Mutating an antibody Fv against a TUDOR domain-containing protein

The target was the hypervirulence associated protein TUDOR domain-containing protein from Candidatus Rokubacteria bacterium.

Target sequence: MAVRVVRLGDPNALDAPFRFKKGDRVAWKRWDGSPDIEFSGTIVSGICEYVPGGGAYRDRYVIERKDGFYFGADQLDLIKLE

Starting Fv, numbered sequentially along each of its heavy (H:) and light (L:) chains: VH: QVQLKESGPGLVAPSQSLSITCTVSGFSQTAKLSNWVRQPPGKGLEWLGMITKDGSTYYNSALKSRLSISKDNSKSQVFLKMNSLHTDDTARYYCARKGLDSKHYWGQGTTLTVSS VL: DIQMTQSPASLSASVGETVTITCRASGNVNDEVAWYQQKQGKSPQLLVYYAFPLADGVPSRFSGSGSGTQYSLKINSLQPEDFGSYYCQHYYNYRATFGGGTKLEIK

Computed backbone of the complex, before any changes:
């Protein structure tokens, strides 16, 4: 089985199992499940590793903070805000 | 449309100081980040420093003792000052910024020649 | 400060070829790496930020990759407008350093 690696929003990979989309507001999930507002922002990009039909091995995102700096996080480390 | 324009003295003597102003026009009066970058003739890019929306400043460690970055949001301006100029400071100086729209903008740059 | 060692310094290629430019950081930069294109006589333009996302309007034939200390910019199927200079930059920990640049010339 060949693993695909695709960017969030790639028109040739609509089957990719991204959990979040561009523009979603997210925060780093603390160990108790609450959002860490200092590490929060807007999803601007992502990469997904998956086997078509087999589900995702990993999806990772780039988040832009309000101050303009970025951070990266795997989807398991994030909680959607709003 | 957002435009950035640098203006400075063009020619200065060694040991003098440089002041360059970056003026922003268009919708975005504030930036998330504003950067200064220079490029000596025929050479690569060198990052000088930045100023954040909240006014924090960060500098290239090798030049830190000679640099000062500030801004005036009411005039949509960002300033670069550099003291104790050397001939090695001859370069094109650019301002670059990340606007509130999250887009990246560069000015056309202004040339500084440091010569006796 | 963390240094960025960019290679190659110059590169000749034909339209339609695929090329790769690399940067090695002297320490971990936590994927805080950007790539810029500069055409002769023009200001630099952002291509890639945070190792892999493309800036708005950048064609999909450009791709960034890497992690830790090793980062790459790949250009698939070179077009005439892709010739010029390319720079990597880290911006880790409130500092930034450009790589030495790569001049990409038409063969």
């Amino acid at each position: 089985m060949a693993v695909r690696v695709v960017r969030l929003g790639d028109p040739n990979a609509l089957d990719a199992p991204f959990r979040f989309k561009k523009g979603d507001r997210v925060a780093w999930k603390r160990w108790d499940g609450s959002p860490d507002i200092e590490f929060s922002g807007t999803i601007v990009s992502g990469i997904c590793e998956y086997v078509p039909g087999g589900g995702a091995y990993r999806d990772r995102y780039v988040i832009e903070r309000k101050d303009g700096f970025y951070f990266g996080a795997d989807q398991l480390d994030l909680i959607k805000l709003e | 449309q957002v435009q950035l324009k640098e203006s400075g003295p063009g020619l200065v003597a060694p040991s003098q100081s440089l002041s360059i102003t970056c003026t922003v026009s268009g919708f975005s009066q504030t930036a998330k980040l504003s950067n200064w970058v220079r490029q000596p003739p025929g050479k690569g890019l060198e990052w000088l420093g930045m100023i954040t929306k909240d006014g924090s400043t960060y500098y290239n460690s090798a030049l830190k003792s000679r640099l000062s970055i500030s801004k005036d949001n009411s005039k949509s301006q960002v300033f670069l000052k550099m003291n104790s100029l050397h001939t090695d400071d001859t370069a094109r100086y650019y301002c670059a910024r990340k606007g509130l729209d999250s887009k990246h903008y560069w000015g056309q740059g202004t040339t500084l020649t440091v010569s006796s | 400060d963390i240094q960025m060692t960019q290679s190659p310094a110059s590169l000749s290629a034909s339209v339609g070829e695929t090329v790769t430019i690399t940067c090695r950081a002297s320490g971990n930069v936590n994927d805080e790496v950007a790539w810029y294109q500069q055409k002769q006589g023009k200001s630099p333009q952002l291509l890639v930020y945070y190792a892999f996302p493309l800036a708005d309007g950048v064609p999909s034939r450009f791709s960034g990759s890497g992690s830790g200390t090793q980062y790459s910019l790949k250009i698939n199927s070179l077009q005439p407008e892709d010739f010029g200079s390319y720079y990597c930059q880290h911006y880790y920990n409130y500092r930034a350093t450009f790589g030495g640049g790569t001049k990409l010339e038409i063969k």

All structures and binding effects described here came from calculation, not from experiment.

The mutation L:Asp31 to Lys, in CDR-L1, was predicted to be neutral. The aspartate had only grazed target Arg60, and the lysine found no stable partner. Nearby, L:Tyr91 came against target Phe69 and L:Phe52 lost touch with target Gly46. Since the charge could be reversed with so little effect, the position probably contributed little. The starting design remained the baseline.

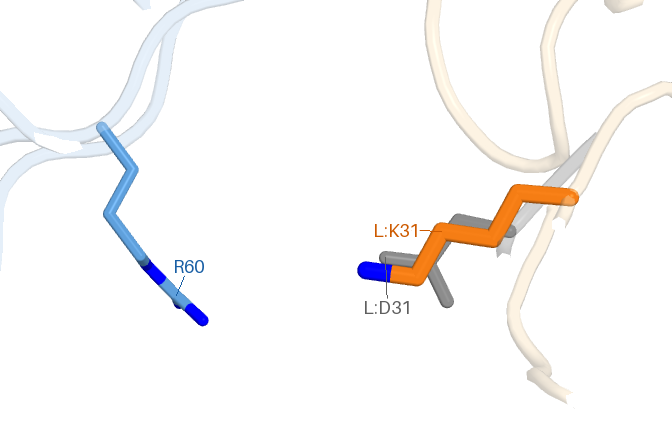
L:Asp31 to Lys near target Arg60, with the old side chain in gray, the new one in orange and the target in blue. Here and below, any dashes link polar atoms that lie close in one sampled model; the description keeps to bonds found in a majority of the models.

Combining L:Tyr50 to Arg with L:Tyr94 to Asp gave a far poorer predicted binder, with no reliable placement on the target. L:Tyr50, in CDR-L2, had lain across target Val62, Tyr70, Phe71 and Gly72 and hydrogen-bonded to the Gly72 backbone. L:Tyr94, in CDR-L3, had rested against target Phe69. Charged groups seemed poor substitutes for rings on these largely nonpolar surfaces, although either mutation could have caused the loss.

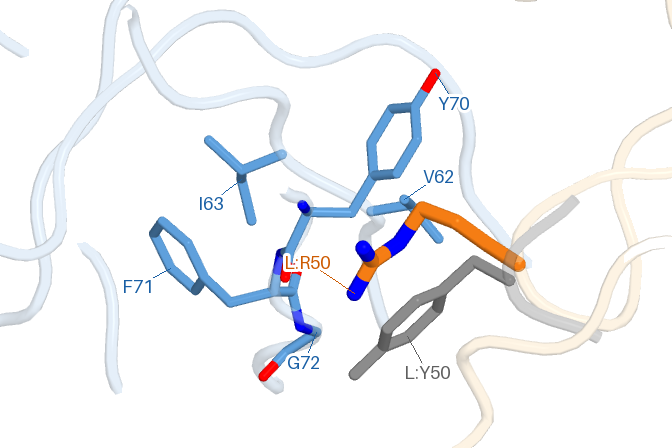
L:Tyr50 to Arg, overlaid on the baseline pose beside target Val62, Tyr70, Phe71 and Gly72.

L:Leu54 to Phe was strongly disfavored by the calculation, which left the binding mode uncertain. This CDR-L2 leucine had leaned against target Arg7. An aromatic ring can stack well on arginine, so that contact alone did not explain the result; perhaps the larger, stiffer side chain did not fit.

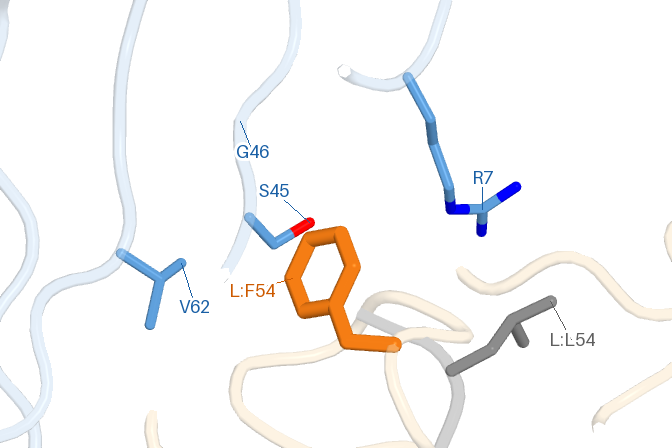
L:Leu54 to Phe, overlaid on the baseline pose near target Arg7, Ser45, Gly46 and Val62.

In CDR-H1, H:Leu33 to Lys was predicted to be highly deleterious, and no dependable complex emerged. The leucine had made a hydrophobic contact with target Phe69. Bringing a charge into that contact may have cost more in lost hydration than nearby target Asp67 could repay.

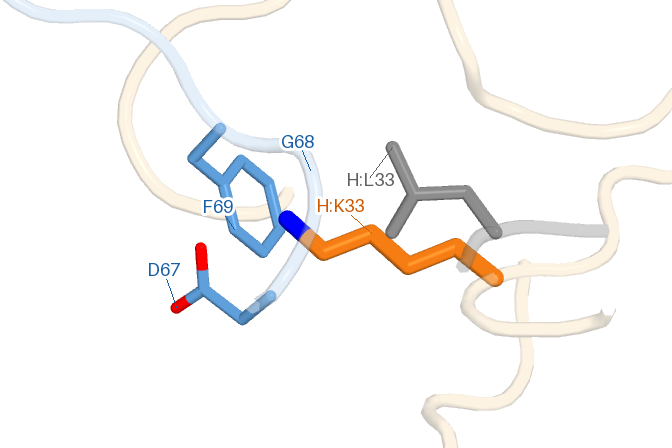
H:Leu33 to Lys, overlaid on the baseline pose near target Asp67, Gly68 and Phe69.

The mutant carrying H:Lys32 to Leu, also in CDR-H1, was predicted to bind more tightly and became the baseline. The lysine had formed a salt bridge with target Glu64 and sat against target Gly68; the leucine kept only the Gly68 contact. Glu64 already had a positive partner in H:Lys98, so the bridge may have been dispensable, and leucine may have covered the glycine at a lower desolvation cost.

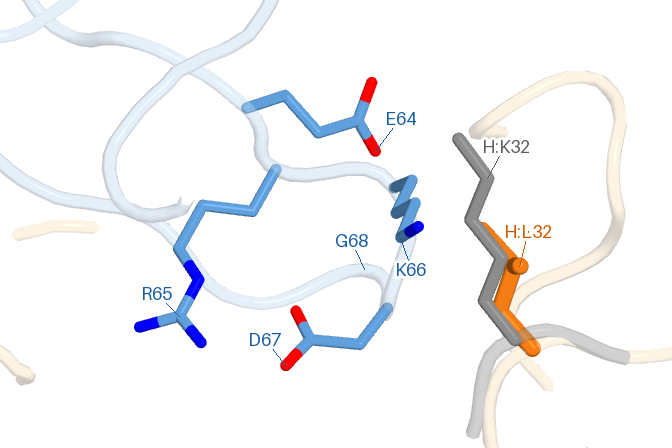
H:Lys32 to Leu beside the target segment from Glu64 to Gly68.

With H:Lys98 to Glu, predicted binding was much weaker and the Fv could not be placed with confidence. This CDR-H3 lysine had paired with target Glu64 while hydrogen-bonding to target Tyr70 and the Gly68 backbone. Glutamate could not donate those bonds, and it presumably put repulsion where the remaining salt bridge to Glu64 had been.

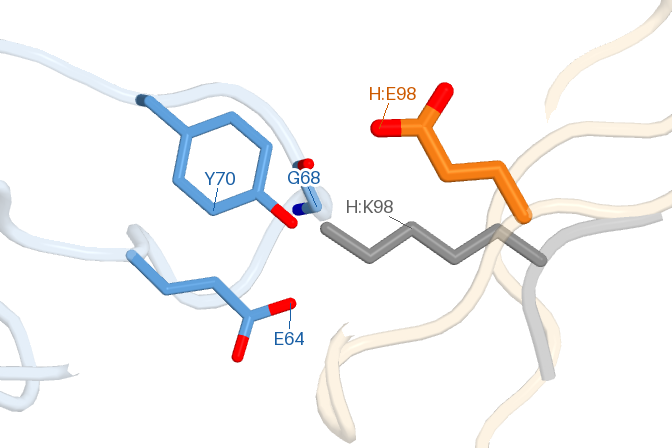
H:Lys98 to Glu, overlaid on the baseline pose near target Glu64, Gly68 and Tyr70.

H:Thr52 to Leu, in CDR-H2, left predicted binding about the same and was not kept. The threonine had touched target Phe69 in the starting design but had no persistent contact in the current baseline. Leucine did reach Phe69, yet that ring already had hydrophobic partners, and another evidently added little.

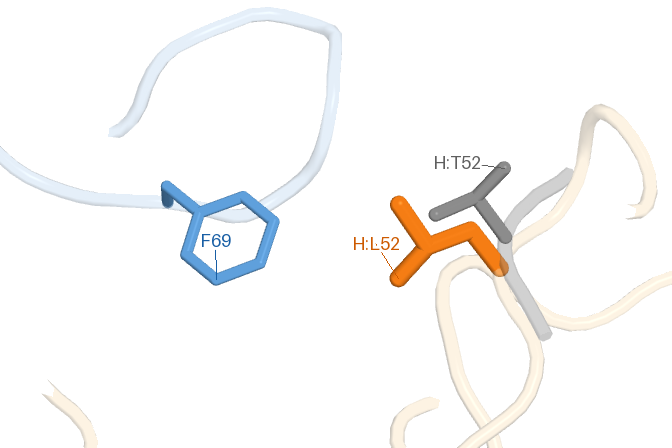
H:Thr52 to Leu beside target Phe69.

H:Leu100 to Ala was predicted to be neutral, leaving the baseline unchanged. Neither side chain engaged the target consistently, so despite its place in CDR-H3 the leucine apparently had little to lose by being shortened.

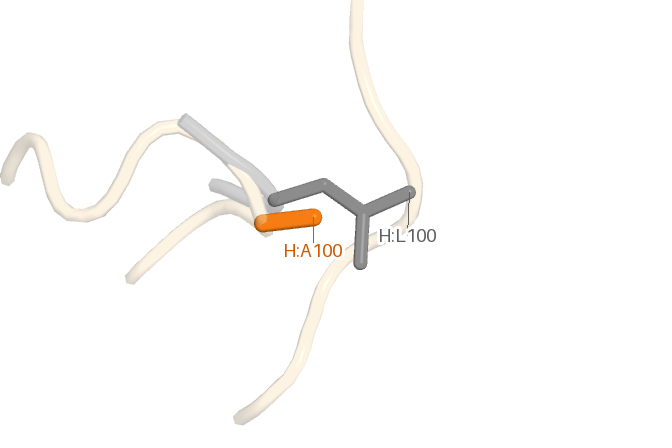
H:Leu100 to Ala, with no target residue close enough to be drawn.

The calculation heavily disfavored L:Pro53 to Asn and produced no trustworthy binding mode. The proline, in CDR-L2, had fitted against target Ser45 and Val62. Asparagine may have been too polar or awkwardly shaped for that spot, where its amide could have lacked hydrogen-bonding partners.

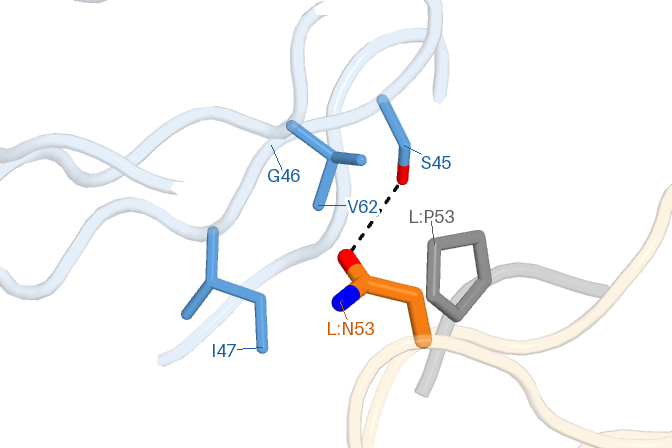
L:Pro53 to Asn near target Ser45, Gly46, Ile47 and Val62.

The double mutant of H:Lys98 to Trp and L:Phe52 to Ser was predicted to bind far more weakly, with its position on the target unresolved. Tryptophan could not replace the lysine's salt bridge to target Glu64. In CDR-L2, serine removed a ring that had covered target Gly46, Ile47 and Val62. Both losses were plausible causes, and this mutant could not separate them.

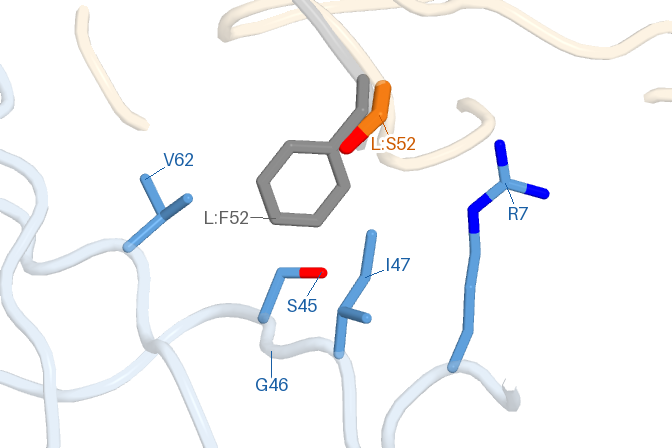
L:Phe52 to Ser, overlaid on the baseline pose near target Arg7, Gly46, Ile47 and Val62.

L:Phe52 to Met, made alone, gave a much poorer predicted binder that lacked a convincing docked structure. Methionine is hydrophobic and could in principle have kept the backbone hydrogen bond from this position to target Arg7. The result therefore suggested that the patch around target Ile47 and Val62 needed the breadth and rigidity of the ring as well as its nonpolar character.

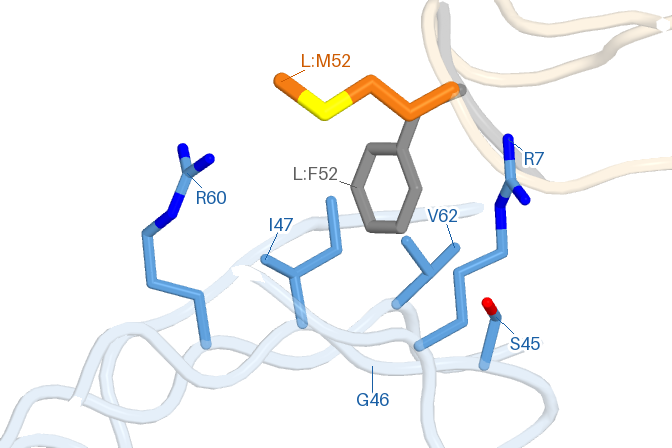
L:Phe52 to Met near target Arg7, Gly46, Ile47 and Val62.

H:Ser102 to Ala, in CDR-H3, was predicted to be beneficial and was carried into the baseline. The serine had hydrogen-bonded to target Glu64. The alanine bonded to Glu64 through its backbone and also nestled against target Tyr70, while H:Asp101 gained its own backbone bond to Glu64. H:Lys98 gave up its hydrogen bond to the target Gly68 backbone but settled against Gly68 and Tyr70. Removing the hydroxyl seemed to let the loop sit closer, with its main chain satisfying the carboxylate.

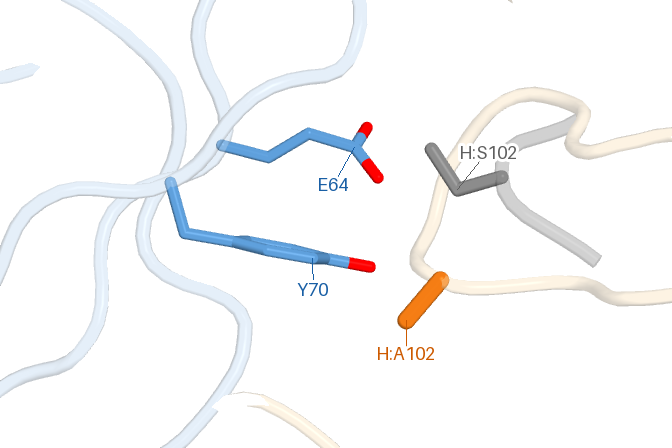
H:Ser102 to Ala beside target Glu64 and Tyr70, with the earlier binder overlaid on the new pose.

Together, H:Leu100 to Tyr and L:Pro53 to Arg were predicted to be severely deleterious, and the modelled complex was unreliable. H:Leu100 had only brushed target Glu64 in this baseline, whereas L:Pro53 sat against target Ser45 and Val62. A long, charged arginine in that spot, near target Arg7, was a reasonable suspect given the asparagine result, but the added bulk of the tyrosine could not be ruled out.

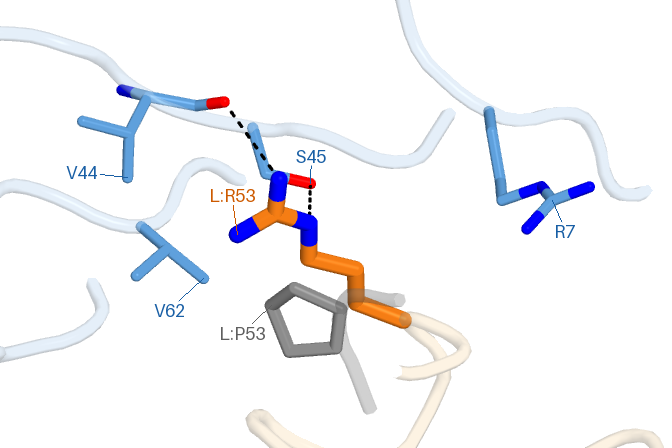
L:Pro53 to Arg near target Arg7, Val44, Ser45 and Val62.

Pairing L:Pro53 to Ala with L:Tyr91 to Asn produced a better predicted binder, and both mutations entered the baseline. The alanine made only glancing contact with target Arg7, Ser45 and Val62, looser than the proline's fit against Ser45 and Val62. In CDR-L3, the tyrosine had skimmed target Phe69 and Tyr70, and the asparagine skimmed just Phe69. These contacts did not explain the gain, and neither mutation could be credited alone. Still, proline was evidently not essential at L:53, where a small nonpolar side chain seemed to suffice.

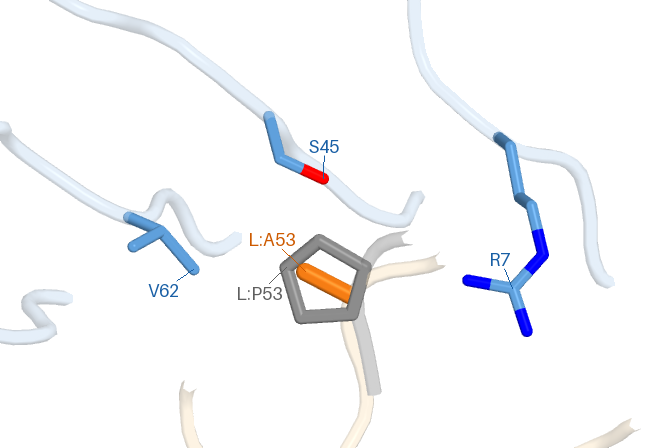
L:Pro53 to Ala near target Arg7, Ser45 and Val62.

H:Leu33 to Gln combined with H:Leu100 to Ala was predicted to be neutral and was not adopted. Glutamine preserved the leucine's contacts with target Gly68 and Phe69 and added a hydrogen bond to the target Asp67 backbone, while H:100 stayed marginal to target Glu64. H:Leu32 came against Glu64, and H:Lys98 regained its bond to the Gly68 backbone but lost its Glu64 salt bridge and its hydrogen bond to target Tyr70. Gains and losses may have cancelled. The tolerance of glutamine suggested that polarity alone had not been the problem with lysine at H:33.

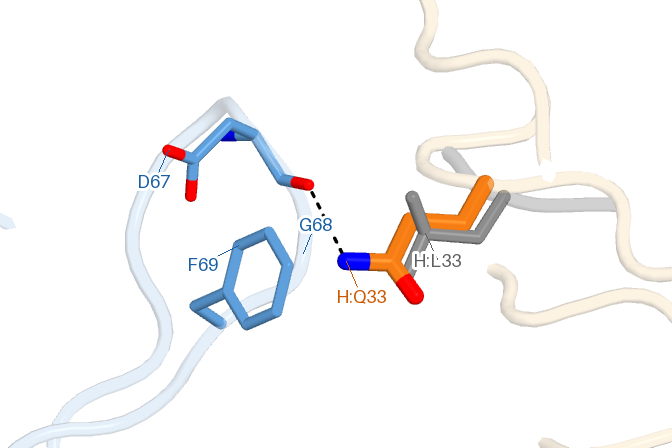
H:Leu33 to Gln beside target Asp67, Gly68 and Phe69.

H:Leu100 to Ala, made alone on this baseline, was neither favored nor disfavored by the calculation and was not retained. Both side chains merely grazed target Glu64, and a new hydrogen bond from H:His104 to target Tyr70 brought no evident benefit. H:Lys98 kept its contacts, which suggested that their rearrangement in the preceding mutant had depended on the glutamine.

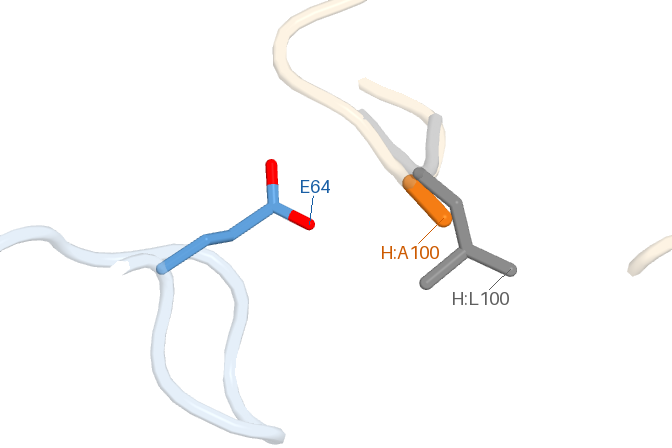
H:Leu100 to Ala near target Glu64.

The best design thus carried H:Lys32 to Leu, H:Ser102 to Ala, L:Pro53 to Ala and L:Tyr91 to Asn. It was a far better predicted binder than the starting Fv, and its interface was modelled with confidence.

Its sequences were: VH: QVQLKESGPGLVAPSQSLSITCTVSGFSQTALLSNWVRQPPGKGLEWLGMITKDGSTYYNSALKSRLSISKDNSKSQVFLKMNSLHTDDTARYYCARKGLDAKHYWGQGTTLTVSS VL: DIQMTQSPASLSASVGETVTITCRASGNVNDEVAWYQQKQGKSPQLLVYYAFALADGVPSRFSGSGSGTQYSLKINSLQPEDFGSYYCQHNYNYRATFGGGTKLEIK

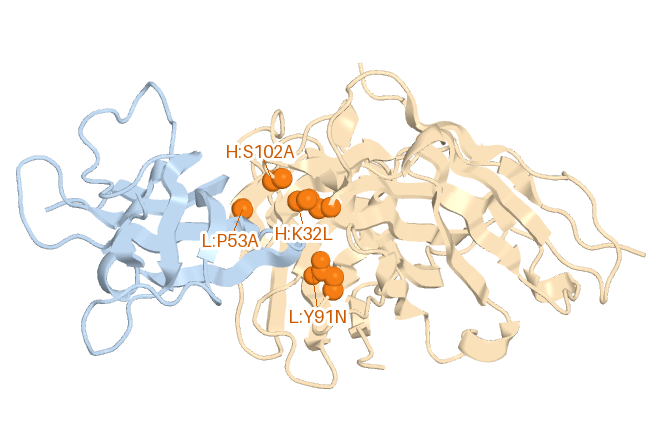
The whole final complex, with the target in pale blue, the binder in pale orange and the side chains that differ from the start as orange spheres.

Overall, the predictions favored a close-fitting, largely nonpolar surface against the target's strands. On the light chain, that meant an aromatic ring at L:52 over target Ile47 and Val62, a small nonpolar residue at L:53, and leucine at L:54 against target Arg7. The best design also kept L:Tyr49 on target Val44 and Tyr70, and L:Tyr50 across Val62 and Tyr70 to Gly72, while H:Leu33, H:Met50 and L:Tyr94 surrounded target Phe69. The individual importance of those tyrosines and the methionine was not isolated.

On the heavy chain, the calculations favored meeting target Glu64 with lysine at H:98 and the backbone of H:101 and H:102, along with alanine at H:102 against target Tyr70 and leucine at H:32 against target Gly68. They argued against an acid at H:98, lysine at H:33, methionine at L:52, asparagine at L:53 and phenylalanine at L:54, and less conclusively against charges at L:50, L:53 and L:94. The single substitutions tried at L:31, H:52 and H:100 made little difference. Extra contacts did not guarantee a predicted gain, and giving up a salt bridge or a hydroxyl was favored where the target's charged group had other partners.